# Side-chain chemistry at a binder interface with FlgE

An exposed protein surface that mixes polar and charged groups with scattered hydrophobic ones poses a chemical problem: a binder must cover the nonpolar patches while replacing the hydrogen bonds to water that it displaces. Here that surface belongs to the flagellar hook protein FlgE of Treponema denticola, and the binder is a helical miniprotein of 73 residues. All structures and binding effects are computed by prediction, and none is measured.

Target sequence: MAKATTSVNYACNLDKRLPELPEGANRAQILESTWSTEFKVYDSFGEAHELQIDFARVPGEVNAWRATVNVDPTNADATATRVGIGTTDGVQNSFIVRFDNNGHLASVTDTAGNVTSPAGQVLVQISYNVVGANPDEAGAPTRHTFDVNLGEIGTSKNTITQFSDKSTTAAYEQDGYT

Starting binder: SRRARLRAFMRQLLGQFGVFSDEQLAAERAANPEPPVSNEEALRLIGPRPGESAQERRARLVDAALRFLTEPD

Each mutant is built on, and compared with, the current lead, which is initially the starting binder.

## Helix 3 and the loop after helix 1

N39E places an acid in binder helix 3, where N39 has no consistent contact with the target. The modelled interaction gets weaker. The mutant has no reliable placement on FlgE, and the contacts do not explain why.

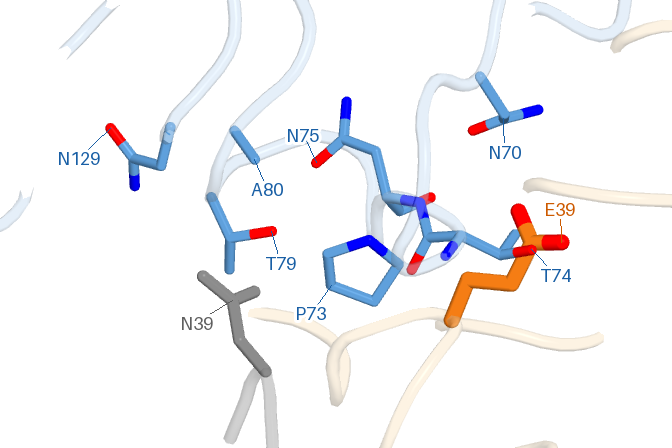
N39E overlaid on the earlier pose near target T74 and N75, with the old side chain gray, the new one orange and target residues blue. The close-ups each come from a single predicted structure, whose polar contacts are dashed; only those that persist from model to model count as bonds in the text.

G18W alters the binder loop after helix 1, where glycine grazes target L21 and A56. This weakens the modelled interaction. No dependable pose emerges, probably because the indole ring is too bulky for the space.

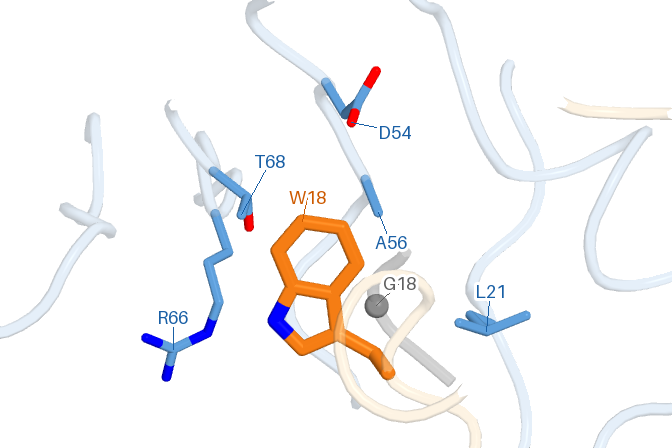
G18W among target L21, D54, A56, R66 and T68.

## Helix 4 and its supporting contacts

R58K shortens a basic side chain in binder helix 4 that lies against target L31, T34 and S36 and hydrogen-bonds to each, through the backbone in the case of L31. The modelled interaction gets stronger, and this mutant becomes the current lead. K58 stays against L31 and bonds to the side chain and backbone of T34, while binder P48 gains contact with target T74. A compact amine may fit these acceptors better than the broad guanidinium, while retaining the charge.

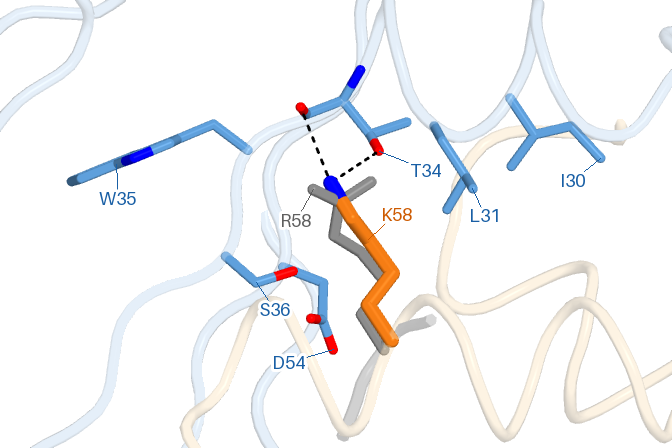
R58K beside target L31, T34, S36 and D54.

R29W and K58Q together replace binder R29 in helix 2, hydrogen-bonded to target Q92, and the lysine at target L31 and T34. The result is a much weaker modelled interaction. No trustworthy pose remains; both mutations remove a positive charge, and their effects cannot be separated.

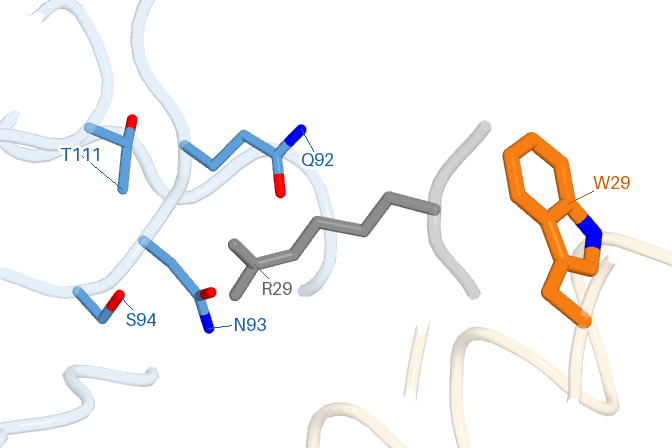
R29W overlaid on the earlier pose near target Q92, N93 and S94.

A54E and L66V both alter binder helix 4, where A54 rests against target S36, T37 and E38, and L66 against target R27. Here the modelled interaction weakens greatly. The complex cannot be placed with confidence. The new glutamate could repel E38 and valine has less reach than leucine, but neither is tested alone.

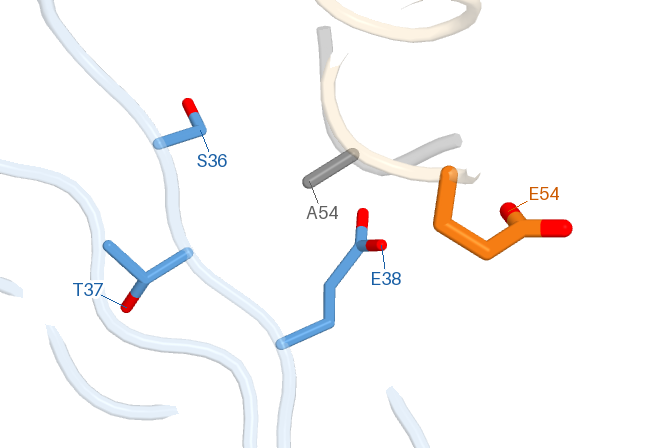
A54E facing target S36, T37 and E38.

L13I and L43A change binder L13 in helix 1, which has no lasting target contact, and L43 in helix 3, which touches target T74. The modelled interaction becomes much stronger, and both mutations are carried forward. Neither new residue keeps a target contact. Binder K58 gains a bond to the target L31 backbone and contact with S36, while binder P48 leaves T74. The benefit may come indirectly from helix packing, and cannot be assigned to either mutation.

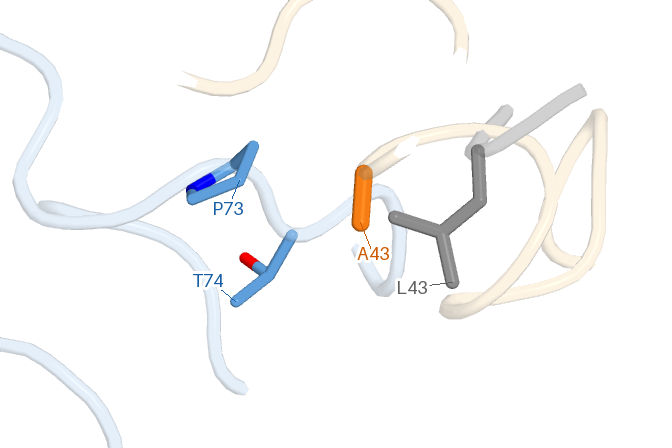
L43A near target P73 and T74.

V62D puts a carboxylate in binder helix 4, where valine meets target I30 and L31. A far weaker modelled interaction follows. No reliable pose is found, plausibly because a charge pressed against these aliphatic groups loses water without gaining a partner.

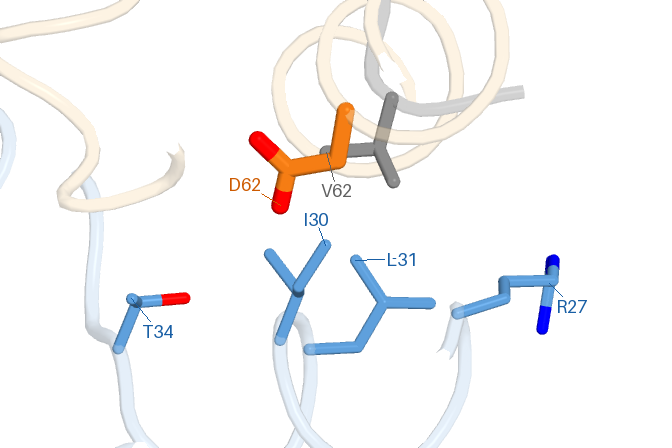
V62D overlaid on the earlier pose beside target R27, I30, L31 and T34.

K58I replaces the binder lysine that now bonds to target T34 and the L31 backbone and lies along S36. The modelled interaction is much weaker. The pose becomes uncertain. Isoleucine offers neither a side-chain donor nor a charge, which suggests that hydrophobic contact with L31 is insufficient here.

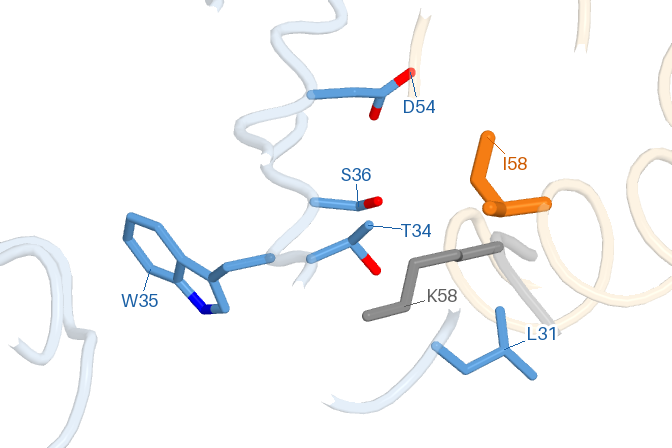
K58I near target L31, T34, S36 and D54.

R57N shortens the binder helix 4 residue that hydrogen-bonds to target Q52. This makes the modelled interaction much weaker. N57 only brushes target P73 and the binder shifts: its F17 moves from target D54 to I30, and its R29 loses bonds to target Q92 and N93. Arginine's reach or charge may help hold the orientation.

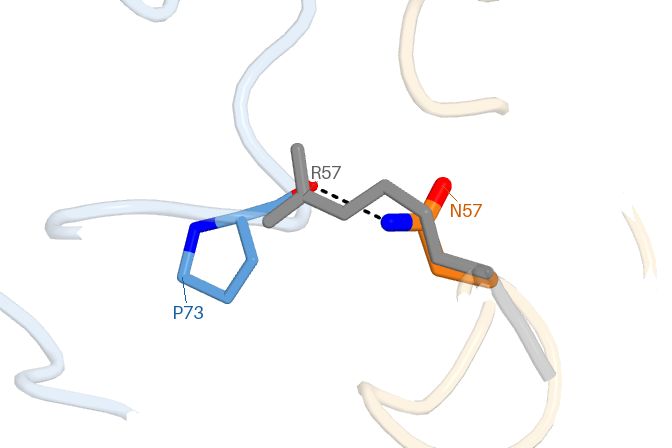
R57N near target P73, with the old binder overlaid on the new pose.

E52R reverses a charge in the binder loop before helix 4, where glutamate lightly contacts target E38. The modelled interaction weakens sharply. Although arginine might seem to complement E38, it finds no stable target partner. Binder R29 loses its bonds to target Q92 and N93, and binder P35 leaves target A76; the local contacts do not explain these distant changes.

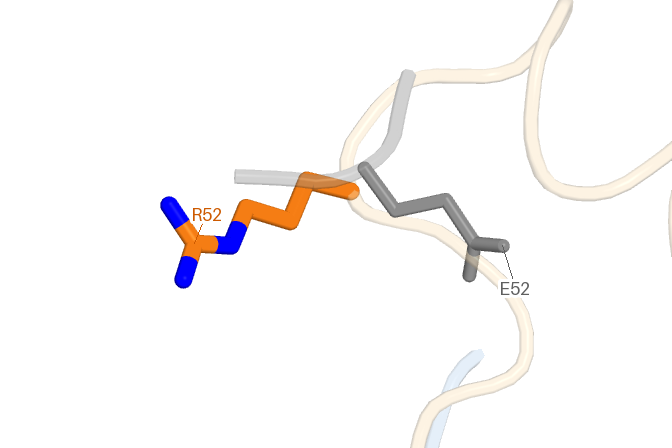
E52R with the old binder overlaid on the new pose, and no target residue close enough to draw.

L66A trims the binder leucine lying against target R27 and I30. The modelled interaction gets weaker. Alanine reaches neither, and although binder V62 picks up R27, binder K58 loses its bond to the target L31 backbone. Leucine probably supplies useful nonpolar coverage of I30 and the aliphatic stem of R27.

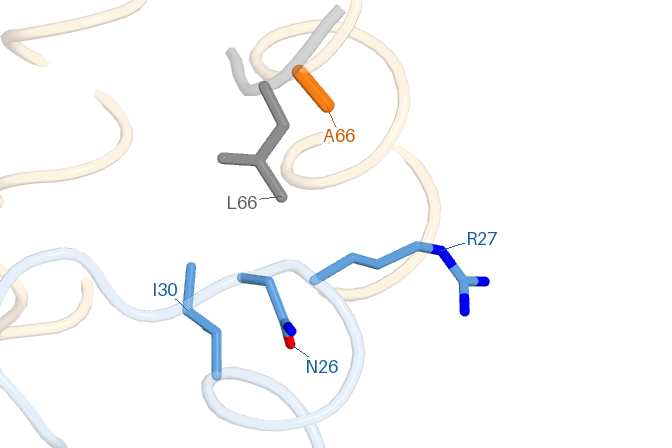
L66A beside target N26, R27 and I30.

## The strand face and the target helix

G18N adds an amide to the binder loop, where glycine sits loosely near target L21, A56 and R66. The modelled interaction strengthens, making this mutant the current lead. N18 rests on A56 and hydrogen-bonds to target D54, R66 and T68, including the backbones of D54 and R66. Binder Q16 gains bonds to target Q52 and the P73 backbone, although binder R29 loses its bond to target Q92. Unlike tryptophan, asparagine seems small enough to fit, and it can both donate and accept among these polar strand residues.

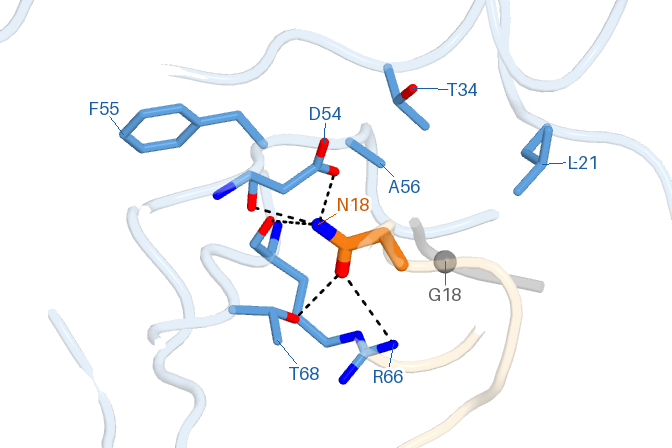
G18N among target D54, A56, R66 and T68.

A59P introduces proline into binder helix 4, where alanine touches target L31. A weaker modelled interaction results. Proline keeps that contact, but binder Q16 exchanges target Q52, N70 and P73 for D54. Lacking a backbone NH, proline may distort the helix and disturb the wider fit.

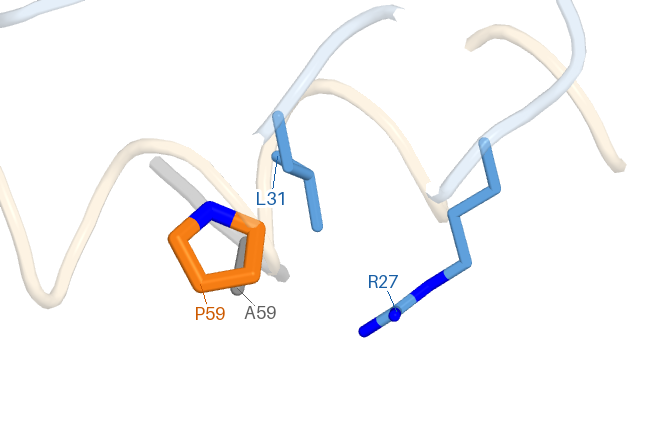
A59P next to target R27 and L31.

## The target loop around A76 and the interface edges

N39R replaces the binder asparagine that by now hydrogen-bonds to the backbone of target A76. The modelled interaction gets much weaker. Arginine only skims target T74, N75 and V131, and binder Q12 loses target A76 and A78. With glutamate also disfavored earlier, a short neutral amide appears to suit this position better than a longer side chain of either charge.

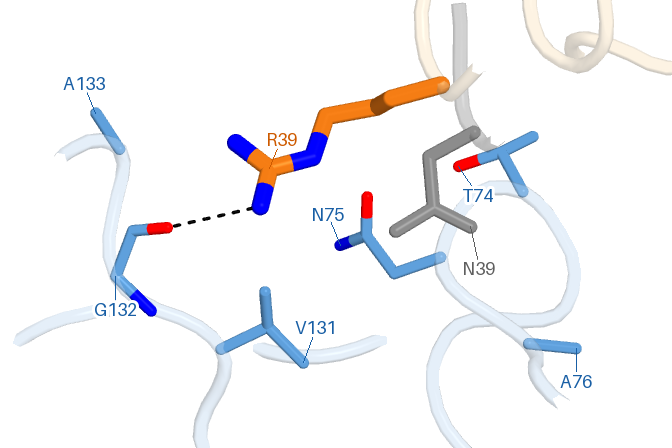
N39R near target T74, N75, A76 and V131.

A42Q enlarges the binder helix 3 residue that sits against target A76. This greatly weakens the modelled interaction. Glutamine makes no persistent target contact, the binder moves, and its Q12 and Q16 lose target A76 and Q52, respectively. The close approach to this loop probably leaves room for little more than a methyl group.

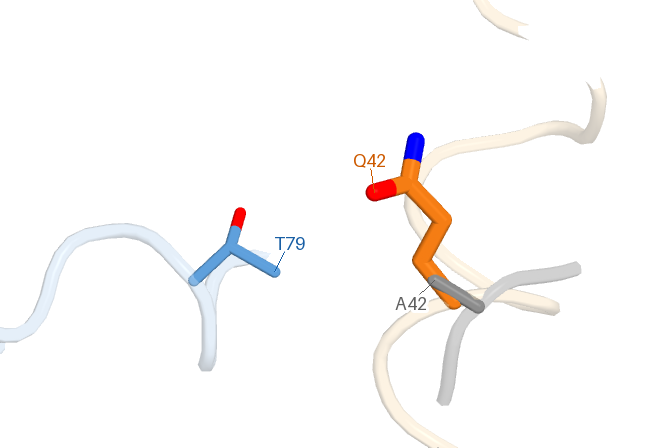
A42Q near target T79, with the old binder overlaid on the new pose.

P35M and R57T replace binder P35, a loop residue against target A76 and D77, and binder R57, now only loosely near target E38, Q52, P73 and T74. The modelled interaction is far weaker. M35 grazes target T79, T57 meets target P73, and binder Q12 again loses target A76 and A78. Lost loop rigidity or the shorter side chain at 57 could be responsible; this pair does not distinguish them.

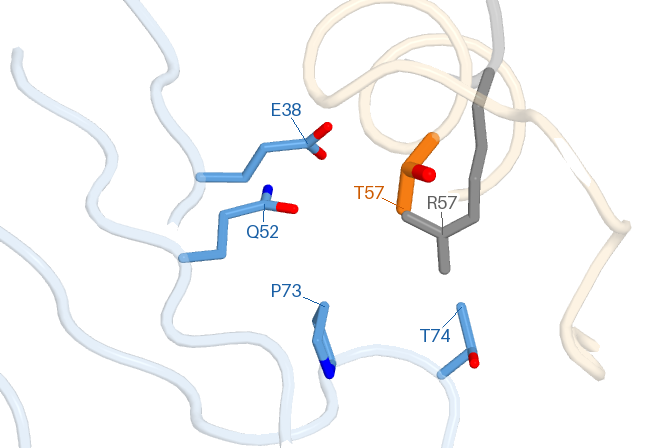
R57T near target E38, Q52, P73 and T74.

V37P and L66R change binder V37, a loop residue just touching target A76, and binder L66, which covers target N26, R27 and I30. Together they give a much weaker modelled interaction. Neither new residue holds a target contact, and binder F20 loses its backbone bond to target R66. The new arginine may be repelled by target R27, though the proline could also contribute.

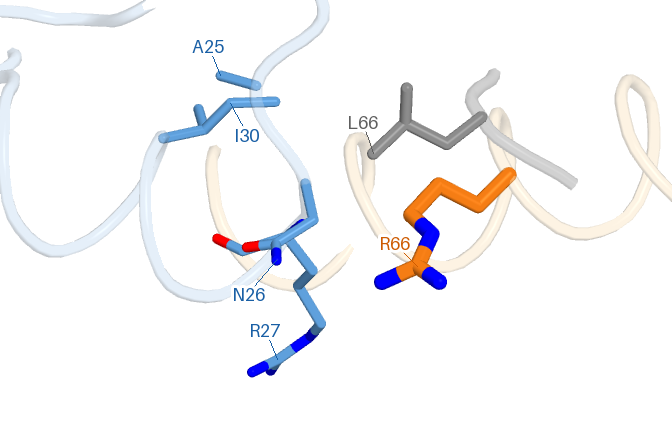
L66R beside target A25, N26, R27 and I30.

## What the FlgE surface asks of a binder

The best design carries L13I, G18N, L43A and R58K. Its modelled interaction is much stronger than that of the starting binder, and its interface is predicted with confidence.

Final binder: SRRARLRAFMRQILGQFNVFSDEQLAAERAANPEPPVSNEEAARLIGPRPGESAQERKARLVDAALRFLTEPD

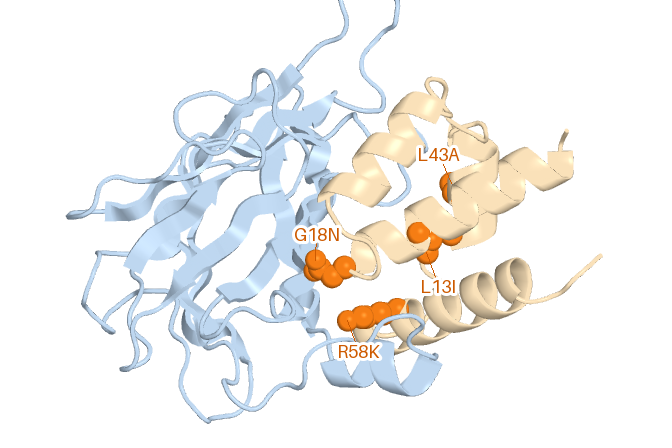
The final complex, with the target pale blue, the binder pale orange and side chains that differ from the start as orange spheres.

Against target R27, I30 and L31, the predictions favor nonpolar side chains: binder A59, V62 and a full-length L66. Binder D63 pairs with R27 alongside them. At binder position 58 they favor lysine, which in the final model bonds to target T34 and S36 and forms a salt bridge with target D54.

On the target strands, they favor a small amide at binder position 18, bonding to target D54, R66 and T68. Binder D22 also pairs with target R66, though no mutant tests it. Around target A76, they favor a short amide at binder position 39 and alanine at 42, with binder Q12 and P35 completing the contact. Binder E52 and R57 are best retained despite their slight final contacts, and I13 and A43 are supported only as a pair.

The predictions disfavor bulk at binder positions 18 and 42, long charged side chains at 39, an acid at 62, a purely hydrophobic residue at 58, truncation at 57 or 66, and proline at 59 within helix 4.